# Nanobody mutations at the aromatic pocket of a bacterial prolyl isomerase

The binder covers a surface of a bacterial peptidyl-prolyl cis-trans isomerase where aromatic side chains form a hydrophobic pocket, bordered by charged residues and a glycine-rich loop.

Target sequence: MKKFLVFLSTLFFASASHAEVVKTPTGLKYDNTVVGTGAEATPGQKVTVHYTGWLDQEGNKGVKFDSSVDRGTPFVFPLGAGRVIKGWDEGVAGMKEGGKRTLYIPAELGYGARGAGGAIPPNADLIFDVELIKVG

Starting nanobody (VHH): QVQLVESGGALVQPGGSLRLSCAASGFTVSNTYTRWYRQAPGKEREWVAGMGPGSDSTSYEDSVKGRFTISRDDARNTVYLQMNSLKPEDTAVYYCNVGILIQYWGQGTQVTVSS

Predicted complex (target, then binder):
């Protein structure tokens, strides 16, 4: 589809592409590519996700460095517990089961100046696609 | 529940060789990135070598390239660092590190290169 018209404002479905990138005060940006209908992920809960991560190349997905989808095993973590990078604790919160988000994570909310040797260089911005499979 | 146990550190003469081992439990080493870091006295911990989930995904810090080799034995769930042509500047505590989103560290093993 198109778009455009006239939109002036006028559209089916649920769609799409009217997703706007949300920018938070911490500098995290995210796009709800699919809005979930199930339980909401809140800090203090265990969450199960699939994800793929890339280096951010000028706003585009660059080198892929990690993927639970490629391994075939979902990733489980305690949300809001500091066990993952800050951009994930912030960016997964508020997702609902069945939802998908693209997270645009500045290095400060990722691995910072230290990086993650062999995989993520110093000061790298990151892009993740995250699908929330289950809360609890 | 994840544990990493390094071993193989020793005192060796310049030009010598050592093989470090990192035995892992509580996860499968082939499922994520595995790395070796080292820390000399008074210095920051520095990355030395890394290996991705695929067996051909290895990388090295410039000063060890050609002398050190990272490898993995999936059956023993163990990561290795073969260190050849050792120099006094390789003296450090060597640490095994795994993961990207959640990272785990071993306790370290001392390598001393001295005549």
């Amino acid at each position: 589809m198109k778009k455009f018209l006239v939109f002036l404002s006028t559209l089916f479905f649920a769609s799409a592409s009217h997703a706007e990138v949300v920018k938070t005060p911490t500098g995290l940006k995210y796009d709800n590519t699919v809005v979930g209908t199930g339980a909401e992920a809140t800090p203090g809960q265990k969450v199960t996700v699939h994800y793929t991560g890339w280096l951010d190349q000028e706003g585009n997905k660059g080198v892929k460095f990690d993927s639970s989808v490629d391994r075939g095993t979902p990733f489980v973590f305690p949300l809001g517990a500091g066990r993952v990078i800050k951009g994930w604790d912030e960016g997964v919160a508020g997702m609902k089961e069945g939802g998908k988000r693209t997270l645009y994570i500045p290095a400060e909310l990722g691995y910072g100046a230290r990086g993650a040797g062999g995989a993520i260089p110093p000061n790298a911005d990151l892009i993740f696609d995250v699908e929330l499979i289950k809360v609890g | 529940q994840v544990q990493l146990v390094e071993s193989g550190g020793a005192l060796v003469q310049p030009g010598g060789s050592l093989r470090l081992s990192c035995a892992a439990s509580g996860f499968t080493v082939s499922n994520t990135y595995t790395r070796w870091y080292r820390q000399a006295p008074g210095k920051e911990r520095e990355w030395v070598a890394g290996m991705g989930p695929g067996s051909d995904s290895t990388s090295y810090e410039d000063s060890v390239k050609g002398r050190f080799t990272i490898s993995r034995d999936d059956a023993r769930n163990t990561v290795y660092l073969q260190m050849n042509s050792l120099k006094p500047e390789d003296t450090a505590v060597y640490y095994c590190n795994v993961g990207i989103l959640i990272q785990y560290w071993g306790q370290g093993t001392q390598v001393t290169v001295s005549s």

Numbering runs sequentially along each chain, without an antibody scheme. The target's pocket includes Y51, F65, F75, W88, Y111 and F128, with D70 and R71 on a nearby helix and the loop spanning A116 to I120. All structures and binding outcomes here are computed from modelled complexes rather than measured. Mutations are always in the binder, and the residues they touch are the target's. The starting design has no reliable placement on this surface.

## G52K

Lysine replaces G52 in CDR2, which has no assignable contacts. Computed against the starting design, G52K is positive for binding and is carried forward. The binder now takes a defined position, although K52 only grazes target G118, too little to explain the gain.

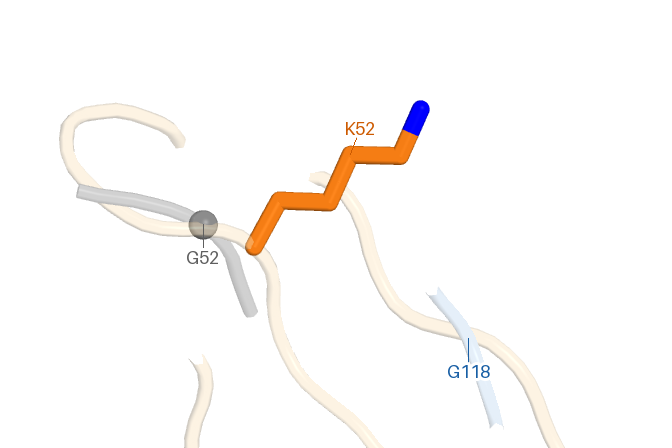
G52K near G118, with the old side chain gray, the new one orange and target residues blue. In every panel, a dashed line is a polar contact in that particular model; the text counts only contacts that most of the models share.

## R35W

R35 in CDR1 lies against target G117 and hydrogen-bonds to its backbone. With R35W in place, the binder roughly matches the best design so far in predicted binding, and R35 stays. W35 loses the hydrogen bond but covers G117 and A119. New contacts elsewhere, with target D66, R71 and R83, may compensate.

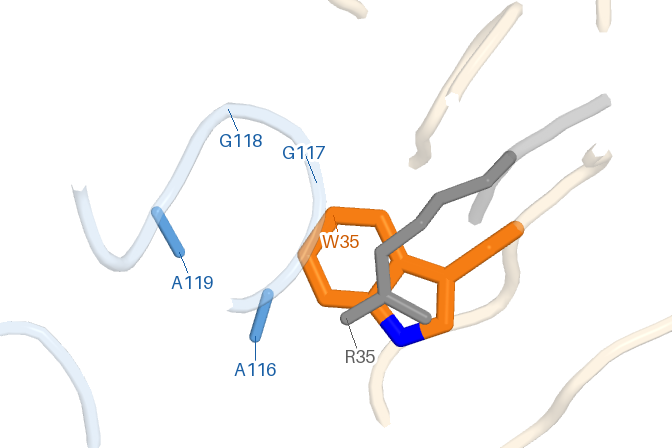
R35W beside target residues A116 to A119.

## R35K + I100T

R35 holds target G117, while I100 in CDR3 touches F65 and Y111 and hydrogen-bonds to Y111 through its own backbone. With R35K + I100T, predicted binding weakens sharply. No dependable binding mode remains. Polar threonine may suit the aromatic surface poorly, but either mutation could be responsible.

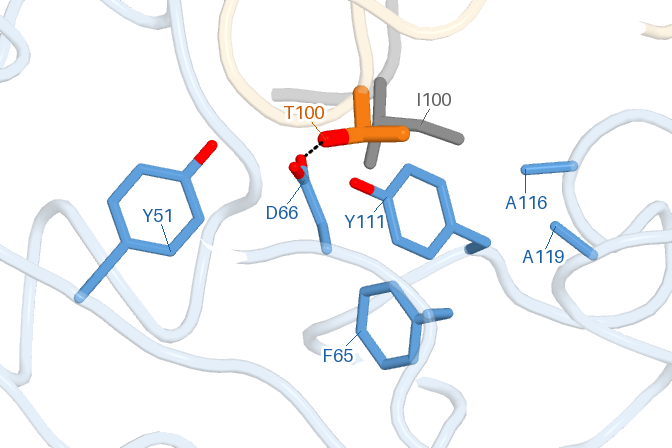
I100T among target Y51, F65, D66 and Y111.

## I100A

This variant changes only I100, the neighbor of target F65 and Y111. Computed against the best design so far, I100A is strongly negative for binding. The binder's placement becomes uncertain. Alanine could still make the backbone hydrogen bond, so lost hydrophobic bulk is the likely cause.

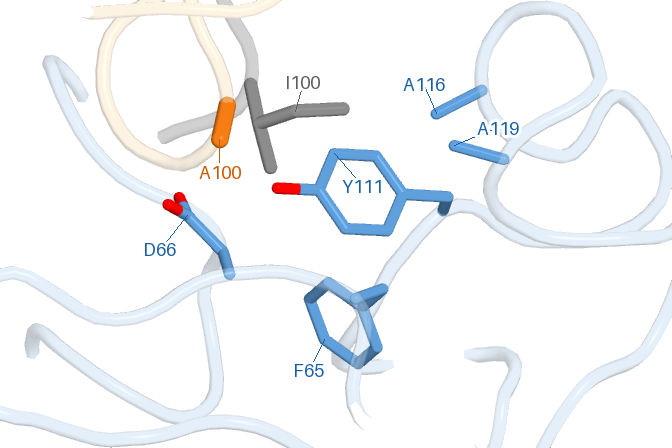
I100A near target F65, D66 and Y111.

## L101E + I102L

In CDR3, L101 sits among target Y51, F75, W88 and F128, and I102 rests on F75 and R83. With L101E + I102L in place, the binder is predicted to fall far behind the best design so far. It no longer docks convincingly. Burying a charge among aromatic rings is probably costly, though L101E is not tested alone.

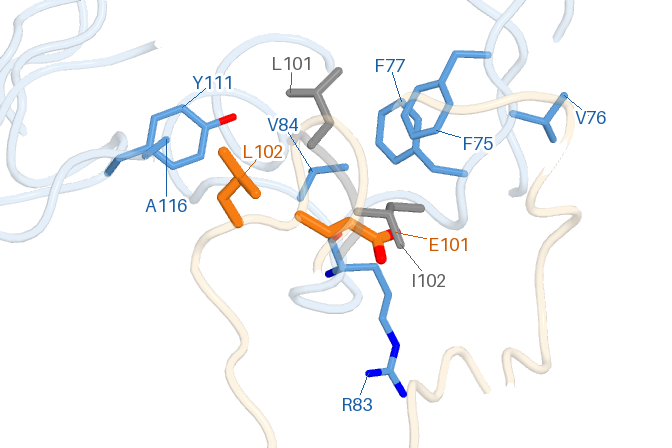
L101E + I102L with target F75, F77, R83 and V84.

## I100L + L101F

I100 contacts target F65 and Y111, and L101 occupies the aromatic pocket. With I100L + L101F, modelled binding weakens. The complex is too uncertain to read contacts from. Phenylalanine may crowd the pocket, but this pair alone cannot show which mutation matters.

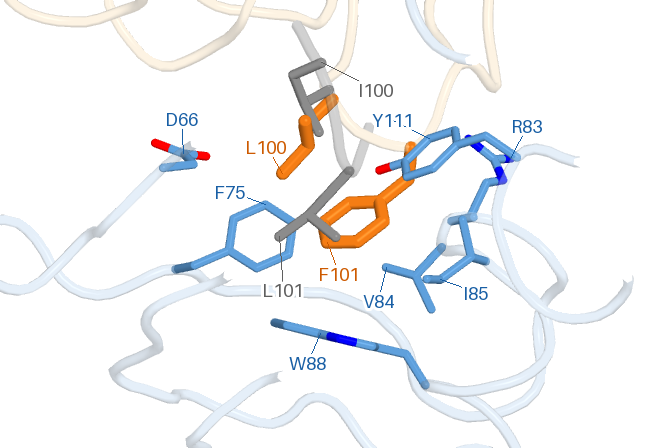
I100L + L101F amid target F75, I85, W88 and Y111.

## Y33L

Y33 in CDR1 hydrogen-bonds to the backbone of target F65 and leans on F65 and A119. Against the best design so far, Y33L computes as strongly negative for binding. The binder loses its defined position, plausibly because leucine offers neither the ring nor the hydrogen-bonding group.

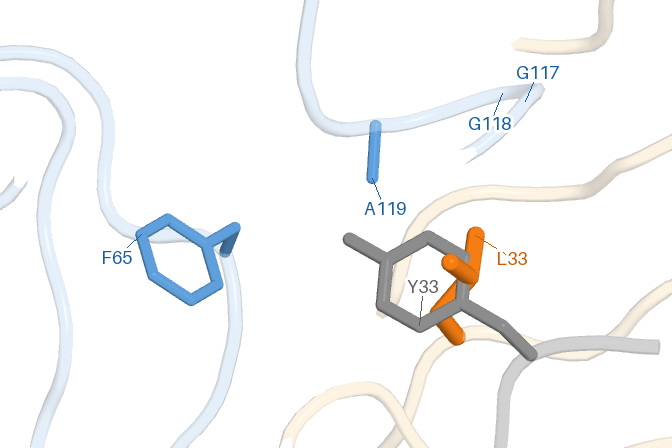
Y33L beside target F65, G118 and A119.

## R35H + S59L + L101F

R35 bonds to target G117, S59 in CDR2 brushes G118, and L101 fills the pocket. With all three mutated, the modelled binder greatly underperforms the best design so far. No trustworthy placement emerges. L101F again accompanies a loss, although shortening residue 35 could also contribute.

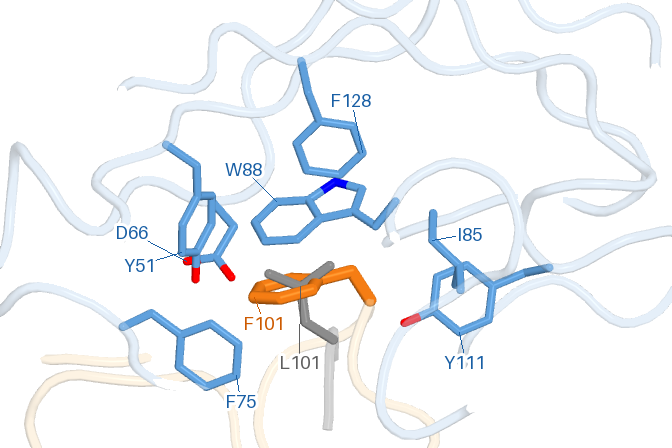
L101F among target Y51, F75, W88 and F128.

## I100L

I100, against target F65 and Y111, becomes its isomer leucine. With I100L, predicted binding improves greatly, and the mutation joins G52K. L100 keeps those contacts and the backbone hydrogen bond, and adds target D66. Branching farther from the backbone seems to fit better. This also implicates L101F in the earlier loss with I100L + L101F.

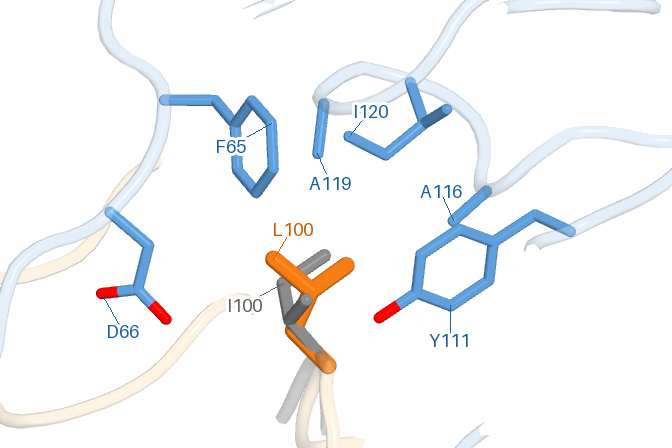
I100L with target F65, D66, Y111 and I120.

## Y33W + G54L

Y33 now touches target A119 and bonds to the F65 backbone, while G54 in CDR2 has no consistent partner. Computed against the best design so far, the pair is positive for binding, and both mutations are kept. W33 preserves those interactions and adds G118, and L54 reaches R71. Binder N31 also gains a backbone hydrogen bond to R71, and L100 meets A119. Broader coverage probably helps, but the credit cannot be divided.

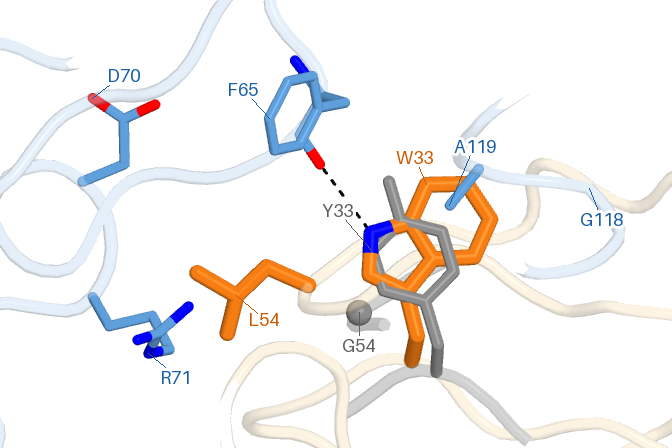
Y33W + G54L near target F65, R71, G118 and A119.

## L54G + L100I + I102L

L54 touches target R71, L100 spans F65, D66, Y111 and A119, and I102 meets F75, R83 and V84. With these mutations in place, the binder is predicted to underperform the best design so far. G54 gives up R71, I100 loses D66 and A119, and L102 loses V84. Thinner packing at any of these positions could account for the decline.

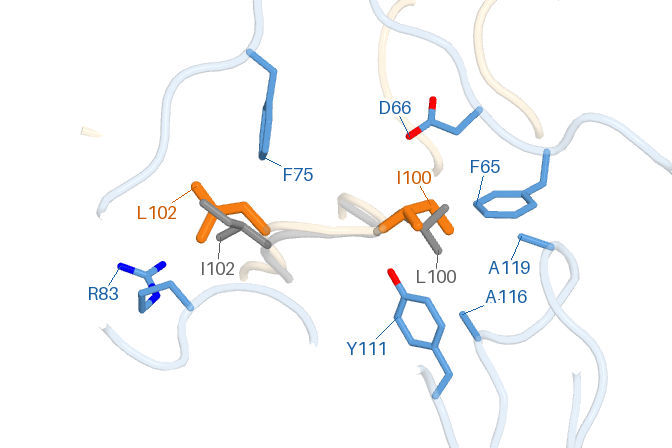
L100I + I102L with target F65, F75, R83 and Y111.

## R35K + L100R + I102V

R35 rests on target G117, L100 on the patch around F65 and Y111, and I102 on F75, R83 and V84. With these three changed, expected binding drops steeply. The binder has no clear orientation. A charge at hydrophobic position 100 is a plausible cause, though not an isolated one.

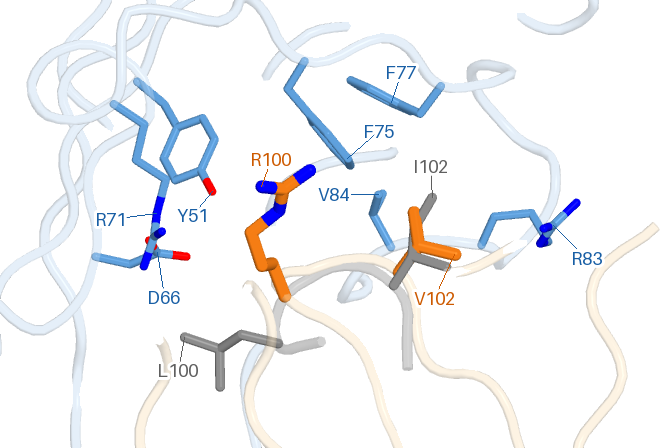
L100R + I102V among target Y51, D66, F75 and R83.

## R35T + L100I + L101W

R35 contacts target G117, L100 the F65 and Y111 patch, and L101 the pocket, now including I85. Against the best design so far, the computed outcome is strongly negative for binding. Contacts can no longer be assigned. Tryptophan may overfill the pocket, and L100I undoes an earlier gain.

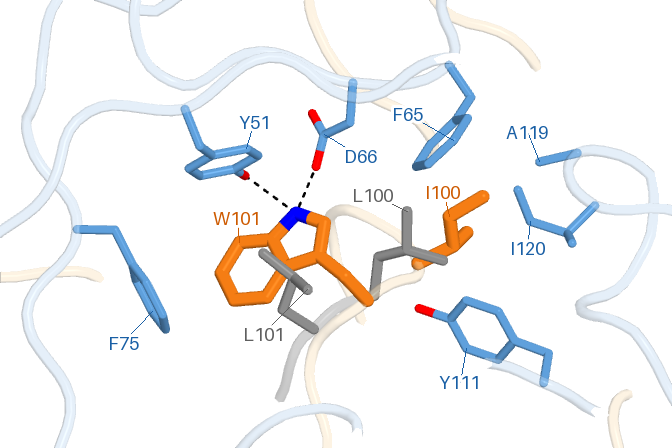
L100I + L101W with target Y51, F65, F75 and Y111.

## W33V

W33 bonds to the target's F65 backbone and covers G118 and A119. With W33V in place, the binder trails the best design so far by a wide predicted margin. V33 makes no persistent contact. Together with Y33L, this suggests a need for a large ring carrying a hydrogen-bond donor.

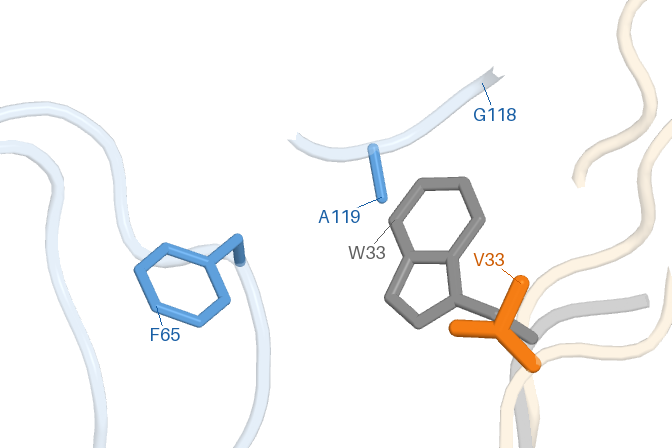
W33V near target F65, G118 and A119.

## N31E

N31 in CDR1 lies against target R71 and hydrogen-bonds to it through its own backbone. With N31E, predicted binding holds about steady, and N31 is retained. E31 makes the same contacts, with no salt bridge evident. A bond made by the backbone presumably depends little on the side chain.

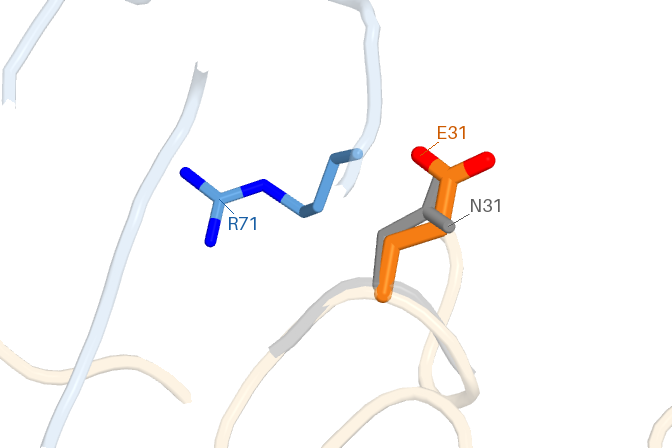
N31E beside target R71.

## R35L

R35 sits against target G117. Computed against the best design so far, R35L is strongly negative for binding. L35 has no stable partner, and the binder shifts: its W33 and W47 leave target G118, and its Y37 loses a hydrogen bond to G117. New contacts with target F75, R83 and Y111 do not compensate. Since tryptophan is tolerated in an earlier variant, reach and a flat face probably matter more than charge.

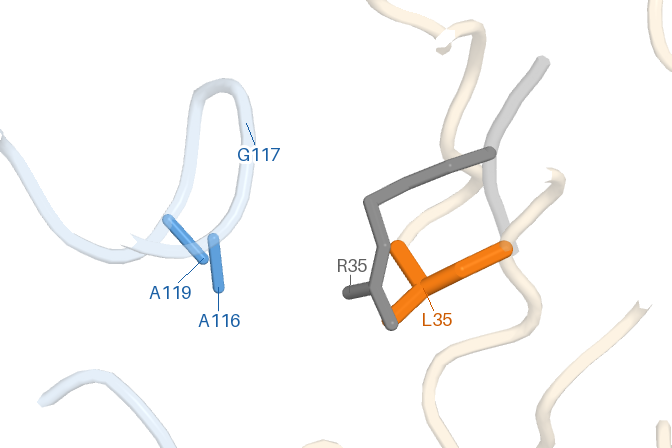
R35L near target A116, G117 and A119.

## S30Y + T32Y + I102L

S30 and T32 in CDR1 have no regular contacts, while I102 touches target F75, R83 and V84. With these mutations in place, the binder is predicted to outperform the best design so far, and all three are carried forward. Y32 lies against R71 and hydrogen-bonds to it, while binder N31 loses its own bond there. Y30 stays unengaged and L102 keeps the same partners. Elsewhere, L54 gains target D70 and L100 gains I120. Y32 is the likeliest contributor, but no variant isolates it.

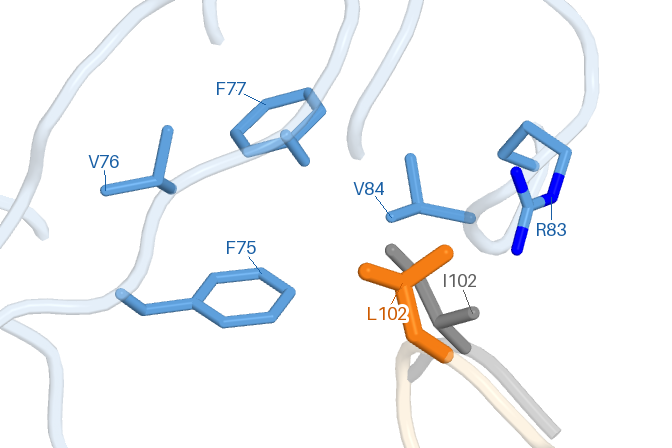
I102L with target F75, R83 and V84.

## L54F + L100I + Q103E

L54 touches target D70 and R71, L100 contacts F65, D66, Y111, A119 and I120, and Q103 in CDR3 skims Y111 and A116. With these mutations, modelled binding weakens. F54 keeps its partners, but I100 loses D66 and I120, E103 disengages, and binder W47 loses its hydrogen bond to G117. The result fits the earlier preference for leucine at 100, though the other mutations may contribute.

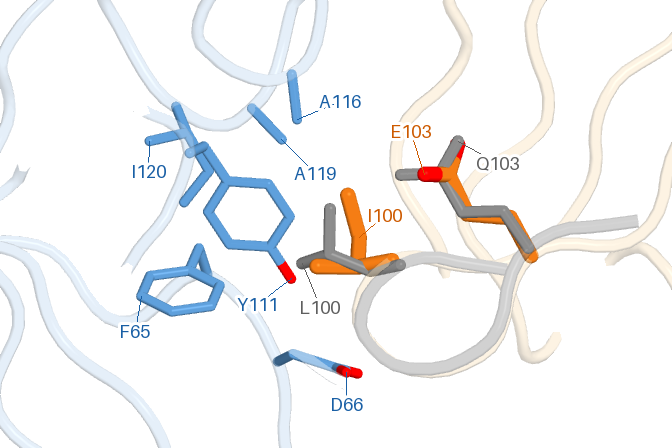
L100I + Q103E near target D66, Y111, A116 and I120.

## The best design and what the target favors

The best design overall carries S30Y + T32Y + Y33W + G52K + G54L + I100L + I102L. It is predicted to bind far better than the start, with a confidently modelled interface.

Final sequence: QVQLVESGGALVQPGGSLRLSCAASGFTVYNYWTRWYRQAPGKEREWVAGMKPLSDSTSYEDSVKGRFTISRDDARNTVYLQMNSLKPEDTAVYYCNVGLLLQYWGQGTQVTVSS

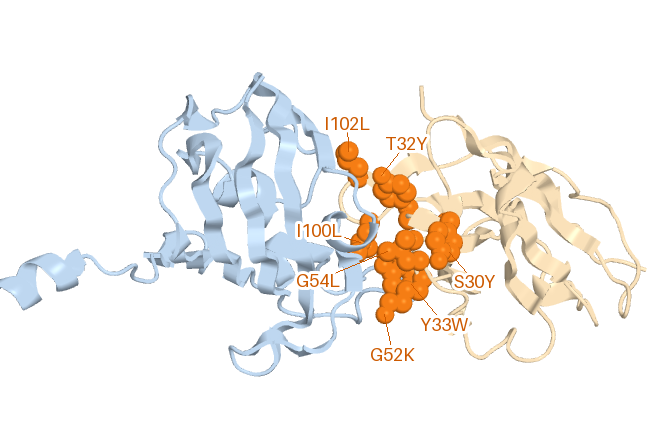
The final complex, with the target pale blue, the binder pale orange and side chains that differ from the start as orange spheres.

The predictions favor an aliphatic CDR3 against the target's aromatic pocket: leucine at 100 beside F65 and Y111, leucine at 101 among Y51, F75, I85, W88 and F128, and leucine or isoleucine at 102.

Along the glycine-rich loop, they favor a hydrogen-bonding aromatic at binder position 33 and arginine or tryptophan at 35, with framework Y37 and W47 bonding to the target's G117 backbone. Binder Y32 and L54 cover target R71, though each arrives with other mutations. K52 helps for reasons the contacts leave unclear, and position 31 accepts asparagine or glutamate.

The predictions argue against aliphatic residues at 33, leucine at 35, alanine or isoleucine at 100, and phenylalanine at 101. Polar or charged residues at 100 and 101, and tryptophan at 101, also look unfavorable, though that evidence comes only from combined mutations.